# Side-chain swaps in a minibinder against an Olsenella plasmid stabilization system protein

The target was a plasmid stabilization system protein from Olsenella.

Target sequence: MPSTRGSHGMARLLFAEQFIDDAEAIYTPRLASRLERILRMVESFPLSGSSDLPDSIRRVHGDGTRKCSLPPFDLIYEYDEKDDAVTLMGIIPQRRMW

Starting binder sequence: MESAEIEEEDDGRATLRVRVDRSELVPVLIVGGRQRSSDLDHITISSKDGLFEFSFRVKSKEKAEEVEEAIEEAIEEAEEQ

Folding the sequences together gives this model.
Amino acid sequence: MPSTRGSHGMARLLFAEQFIDDAEAIYTPRLASRLERILRMVESFPLSGSSDLPDSIRRVHGDGTRKCSLPPFDLIYEYDEKDDAVTLMGIIPQRRMW
Amino acid sequence: MESAEIEEEDDGRATLRVRVDRSELVPVLIVGGRQRSSDLDHITISSKDGLFEFSFRVKSKEKAEEVEEAIEEAIEEAEEQ
Repeated sequence: MPSTRGSHGMARLLFAEQFIDDAEAIYTPRLASRLERILRMVESFPLSGSSDLPDSIRRVHGDGTRKCSLPPFDLIYEYDEKDDAVTLMGIIPQRRMW
Repeated sequence: MESAEIEEEDDGRATLRVRVDRSELVPVLIVGGRQRSSDLDHITISSKDGLFEFSFRVKSKEKAEEVEEAIEEAIEEAEEQ
């Protein structure tokens, strides 16, 4: 049986208001290009981000929360497997996560 | 950019709707983040038919035109890279 992943291939992207606000920090072409690659990656492979998050982040966000490295930031997202939806939650300086 | 439309409300506010493809998503997102510091009431993003529709609710038609110009410039700069 062929995998249903191939028919659509991508999760839905949802954008939290805080994530839109945080995008102001993405001011170089290099950061923008890396952000684009991360968005494509989490759309196609929503479980690829790390679930190893600091306690300060886990207490604020839910169990489906993951991160991708975007130095000097981490991109925080939540994945809802039931709805196959990735919600982009924020772009947080790595210093502040620790 | 597939489309850009400005709707002016009776109270002078305006809504700018732009539809962009996947390759234009990040440049427009960055414009949205930069514009949120003033004069921008609301930004929403939805996905339909392989496109992303940004909706910018702003205080005036003049502001909507400014945001549209910023978006066009950001997309052009991204395409040159």

Every structure and binding outcome described here was computed, and none was measured.

## 1. Ile30Leu + Arg34Glu

Ile30Leu + Arg34Glu was predicted to be a large downgrade from the template, the best design so far. In the binder's first helix, Ile30 had rested against target Ile26, and Arg34 against target Glu24. The candidate could not be placed reliably. Glutamate beside Glu24 may have been repelled, but the two swaps' effects could not be separated.

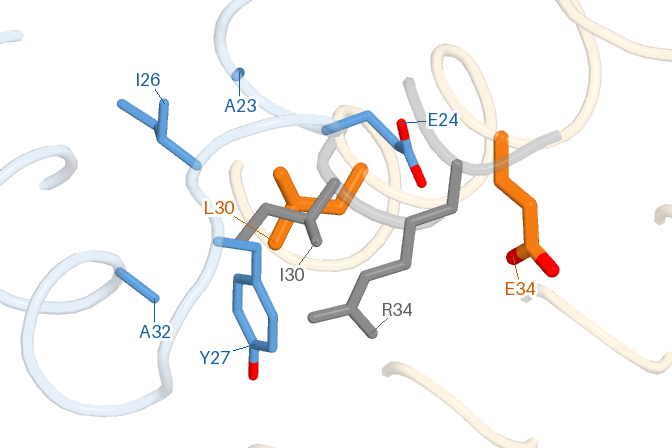
Ile30Leu + Arg34Glu near target Glu24 and Ile26, with old side chains in gray, new ones in orange and target residues in blue. Each close-up shows one of several predicted models, with close polar atoms joined by dashes; a bond that most other predictions lack is treated as absent in the text.

## 2. Leu29Phe + Ile43Met

The computed consequence of Leu29Phe + Ile43Met was a heavy loss of binding. The binder's helical Leu29 had nestled among target Phe19, Ile20 and Ala23, while Ile43, on its third strand, met Ile20. No dependable complex emerged. Both replacements were still hydrophobic, so shape may have been the obstacle.

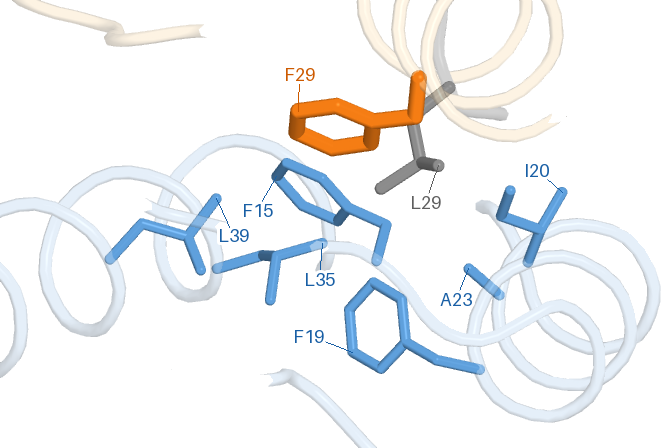
Leu29Phe among target Phe15, Phe19, Ile20 and Ala23.

## 3. Gly33Val + Arg34Met

On this prediction, Gly33Val + Arg34Met would make binding much weaker. Binder Gly33 had grazed target Ile20, Asp21 and Glu24, and the candidate's position was left uncertain. Valine may have crowded this close approach, methionine may have forfeited an attraction to Glu24, or both.

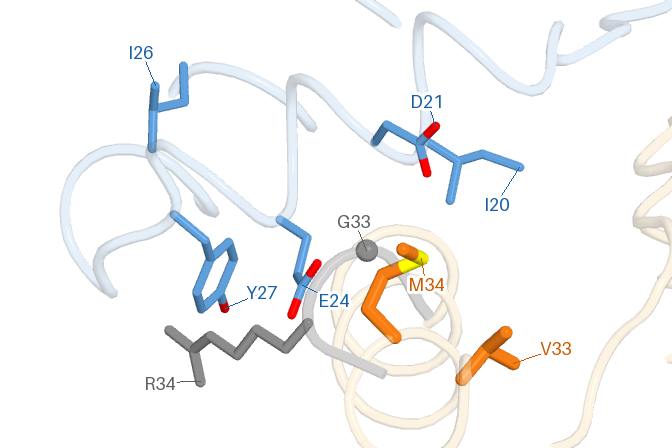
Gly33Val + Arg34Met beside target Ile20, Asp21 and Glu24.

## 4. Arg36Tyr

The Arg36Tyr variant would presumably bind far more weakly than the template. Arg36, on the binder's first helix, had formed salt bridges with target Glu17 and Asp21, which neutral tyrosine cannot do. This swap alone left the model without a credible binding arrangement, suggesting that the charge pairing anchored the helix.

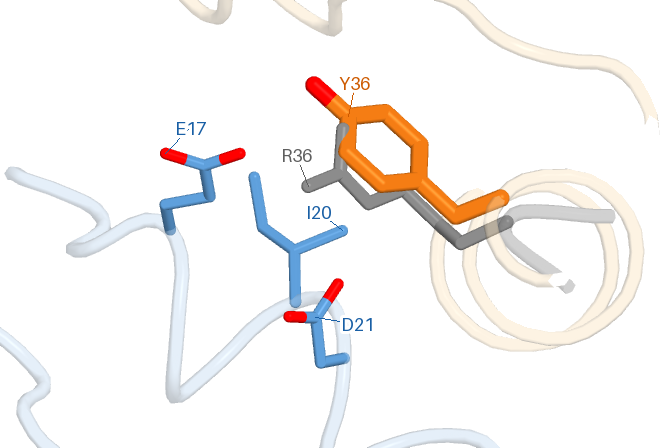
Arg36Tyr laid onto the earlier design's pose, near target Glu17 and Asp21.

## 5. Arg22His

Arg22His came out as a predicted upgrade and became the template. Arg22, in the binder's first helix, had made a salt bridge with target Glu43 but lay close to the similarly charged Arg40. Histidine hydrogen-bonded to Glu43 and sat against target Glu36 and Arg40. Being mostly neutral, it probably relieved repulsion while retaining a polar link. Neighbouring contacts also shifted: binder Val26 reached target Tyr27, for example, while binder Ile30 moved from target Ile26 to Ala23.

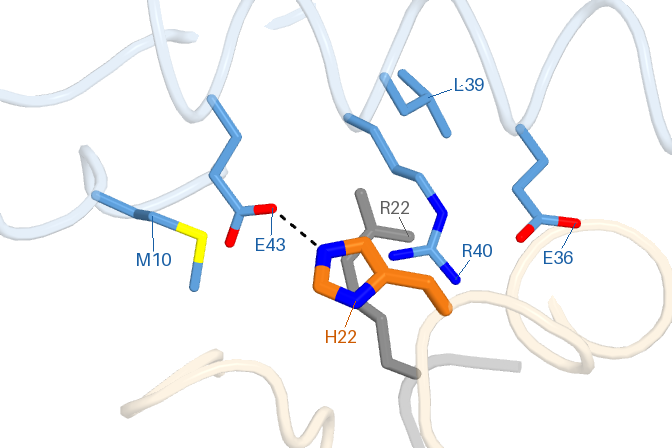
Arg22His near target Glu36, Arg40 and Glu43.

## 6. Arg36Asn + Ser47Val

For Arg36Asn + Ser47Val, the modelled result was a steep loss. Asparagine could not reproduce binder Arg36's salt bridges to target Glu17 and Asp21. On the third strand, valine replaced a serine that had hydrogen-bonded to the backbone of target Leu13. Either change might explain why no trustworthy complex was found.

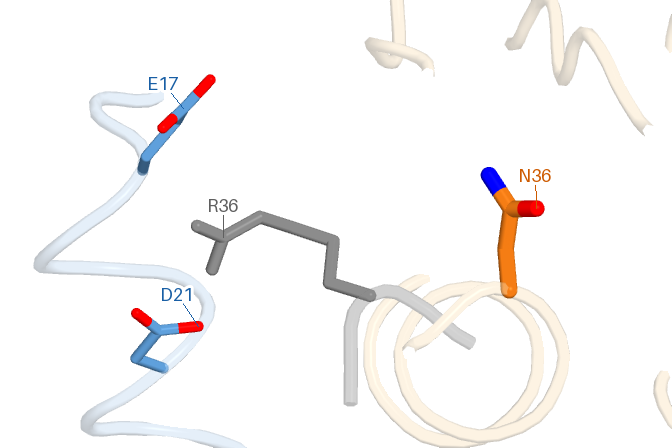
Arg36Asn laid onto the earlier design's pose, beside target Glu17 and Asp21.

## 7. Leu29Ile

By this calculation, Leu29Ile would leave binding about the same. Binder Leu29 had contacted target Phe15, Phe19 and Ile20, and isoleucine kept Phe15 and Ile20. An aliphatic side chain of equal size apparently served this hydrophobic patch comparably well. The template retained leucine.

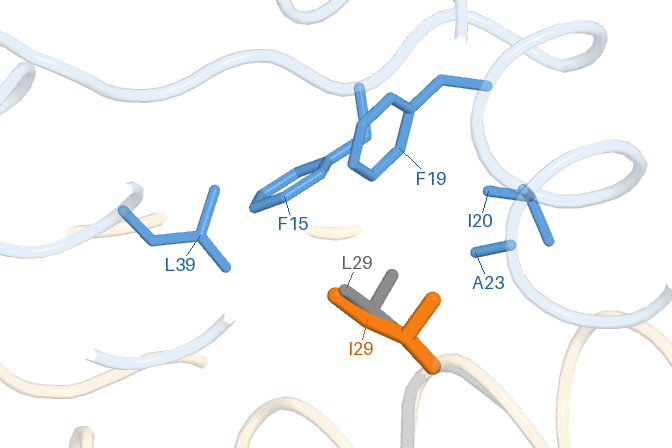
Leu29Ile among target Phe15, Phe19 and Ile20.

## 8. Gln81Met

The Gln81Met variant was expected to bind more weakly than the template. Both side chains, at the binder's C-terminus, lay against target Pro29, so the local contact did not explain the decline. Elsewhere, changes were mixed: binder Leu29 lost target Ile20, for instance, while binder Arg36 gained it. Glutamine stayed.

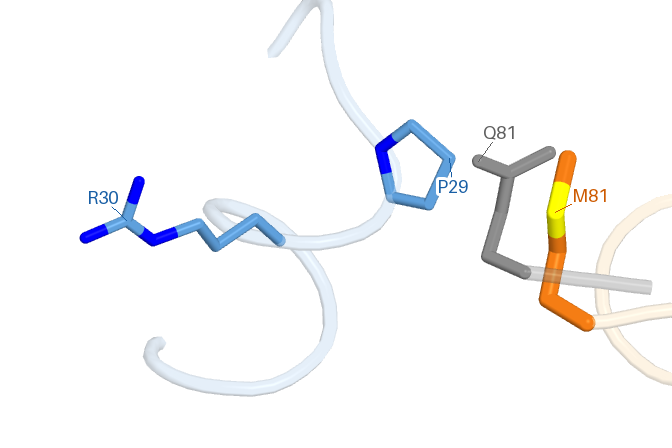
Gln81Met beside target Pro29 and Arg30.

## 9. Gly32Ala + Ile43Val

Gly32Ala + Ile43Val ranked as an upgrade in predicted binding, and both swaps joined His22 in the template. Neither binder position had held a steady target contact in the previous template; now both brushed target Ile20. Binder Ile45 gained Ile20, Phe52 gained target Phe15, and Ile30 returned to target Ile26, although contacts with Tyr27 were lost. Alanine may have steadied the helix, and the smaller valine may have let the sheet settle closer, but neither was tested alone.

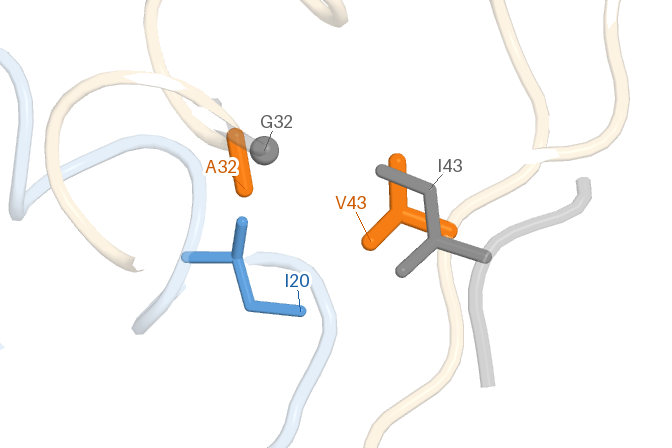
Gly32Ala + Ile43Val near target Ile20.

## 10. Arg36Tyr + Ser47Tyr

Arg36Tyr + Ser47Tyr brought a large predicted loss in complex formation. Binder Tyr36 only skimmed target Glu17, Ile20 and Asp21, and arginine's salt bridges were gone. Binder Tyr47 exchanged serine's faint contacts with target Arg12 and Leu13 for equally faint ones with Met10 and Glu43. Given candidate 4, losing Arg36 could have been sufficient.

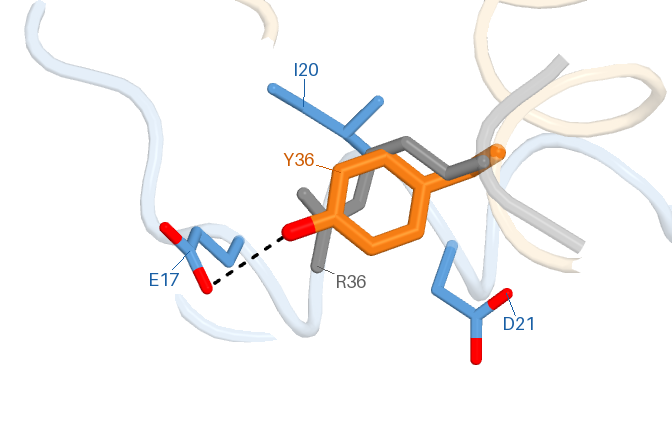
Arg36Tyr beside target Glu17, Ile20 and Asp21.

## 11. Leu29Gly + Ser47Arg

According to the model, Leu29Gly + Ser47Arg would weaken binding severely. Glycine removed the binder side chain lodged among target Phe19, Ile20 and Ala23, and could also have loosened the helix. Arginine at binder position 47 introduced positive charge near target Arg12. The complex was unresolved, and either swap could have been responsible.

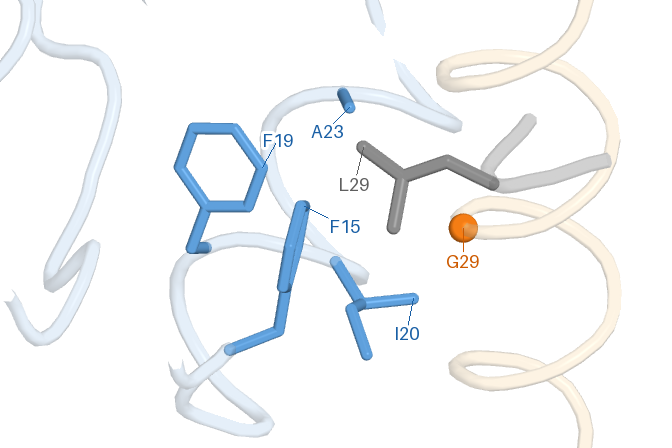
Leu29Gly near target Phe19, Ile20 and Ala23.

## 12. Leu29Ile

On the updated template, the Leu29Ile variant would presumably bind about as well as its parent. Isoleucine met target Phe15 in place of Phe19, Ile20 and Ala23. Binder Ile30 moved from target Ile26 to Ala23 and Glu24, and binder Val26 reached target Tyr27, perhaps compensating. Leucine was again retained.

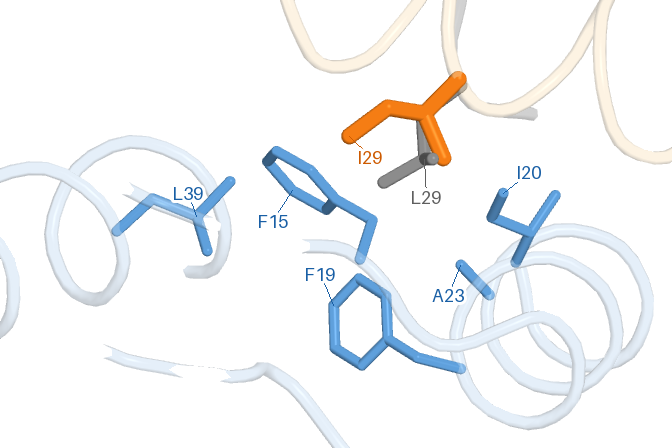
Leu29Ile surrounded by target Phe15, Phe19, Ile20 and Ala23.

## 13. Ile30Leu

Ile30Leu amounted to a predicted downgrade. Leucine preserved the binder's contact with target Ile26, so the contacts offered no explanation, though isoleucine's branching may have fitted better. The loss was milder than in candidate 1, hinting that Arg34Glu had added harm there, although the templates differed.

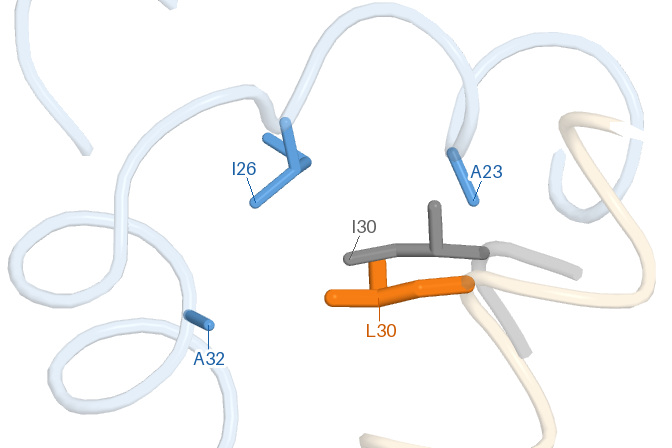
Ile30Leu next to target Ile26, Ala23 and Ala32.

## 14. Ser37Lys

Ser37Lys made no appreciable difference to computed binding and was not adopted. Serine, on the binder's first helix, had lacked a steady target partner, whereas lysine reached target Glu24. The charges were complementary, but no salt bridge appeared, and the flexible side chain may have contributed little.

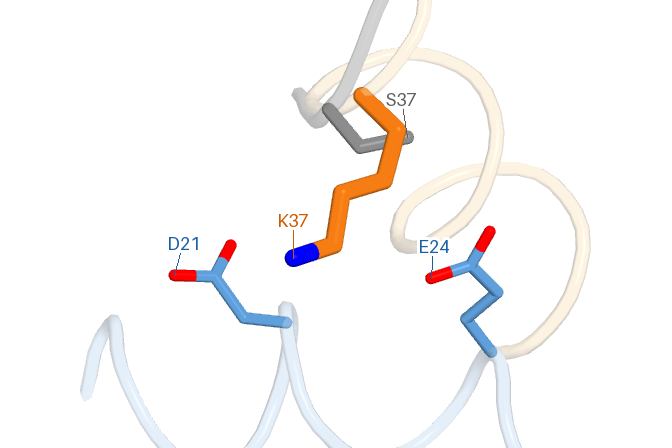
Ser37Lys near target Asp21 and Glu24.

## 15. Leu29Ile + Lys59Tyr

On this prediction, Leu29Ile + Lys59Tyr would leave binding essentially unchanged. Binder Ile29 kept target Phe19 and traded Ile20 and Ala23 for Phe15, staying within the same hydrophobic patch. Position 59, in a binder loop, made no lasting target contact as either residue. Neither swap was kept.

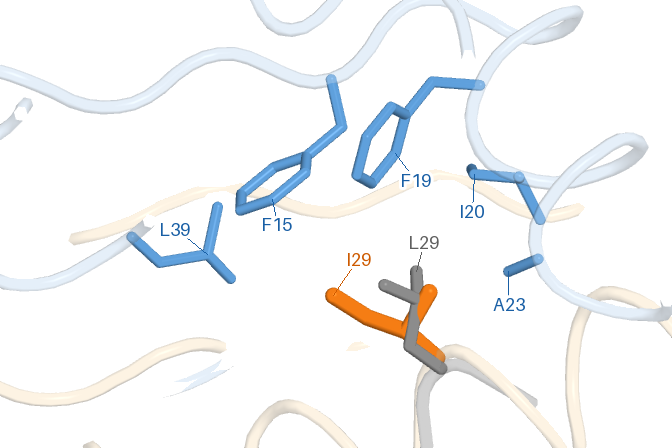
Leu29Ile beside target Phe15, Phe19, Ile20 and Ala23.

## 16. Ser46Glu + Glu72Arg

The Ser46Glu + Glu72Arg variant was expected to bind on a par with the template, which stayed unchanged. These positions, on the binder's third strand and second helix, did not engage the target before or after. That probably explained why their new charges were tolerated.

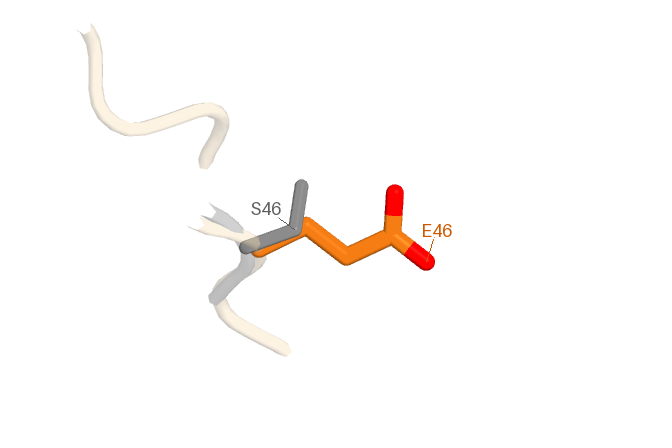
Ser46Glu, with no target residue close enough to be drawn.

## 17. Val31Ala

Val31Ala was modelled as a downgrade to binding and was discarded. Neither residue at this position in the binder's first helix made sustained contact with the target, so the interface gave no direct explanation. Valine may have supported the helix against the rest of the binder.

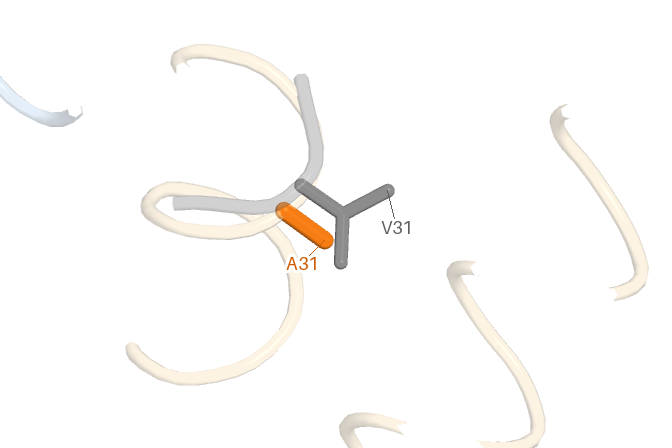
Val31Ala, with no target residue near enough to show.

## The final design and what the target favored

The best design was candidate 9, carrying Arg22His + Gly32Ala + Ile43Val. It was predicted to bind better than the starting design, and its interface was modelled with confidence.

Final binder sequence: MESAEIEEEDDGRATLRVRVDHSELVPVLIVAGRQRSSDLDHVTISSKDGLFEFSFRVKSKEKAEEVEEAIEEAIEEAEEQ

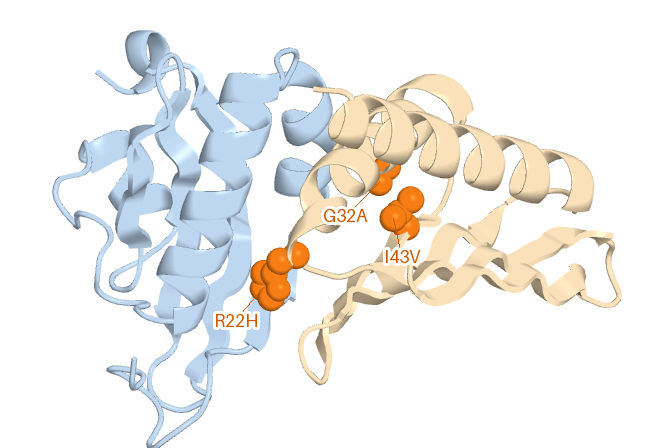
The whole final complex, with the target in pale blue, the binder in pale orange and side chains that differ from the start as orange spheres.

The predictions favored a hydrophobic helical face with matched polar residues at either end. Binder Leu25 covered target Phe15 and Leu39, Val26 met Ala32, Leu35 and Glu36, and Leu29 sat among Phe19, Ile20 and Ala23. From the binder's sheet, Ile45 and Phe52 extended this cover over target Leu13, Phe15 and Ile20. Position 29 accepted leucine or isoleucine, whereas position 30 preferred isoleucine to leucine against target Ile26. Ala32 and Val43 were favored as a pair near target Ile20.

Among polar positions, the predictions most clearly favored binder Arg36 opposite target Glu17 and Asp21. Position 22 did better with histidine, which could hydrogen-bond to target Glu43 without placing a full positive charge beside Arg40.

The models argued against removing Arg36, trimming Val31 to alanine or replacing Gln81 with methionine. They also suggested caution with phenylalanine or glycine at binder position 29, added bulk at Gly33 or Ser47, and loss of Arg34 beside target Glu24, although each of these was tried only alongside another swap.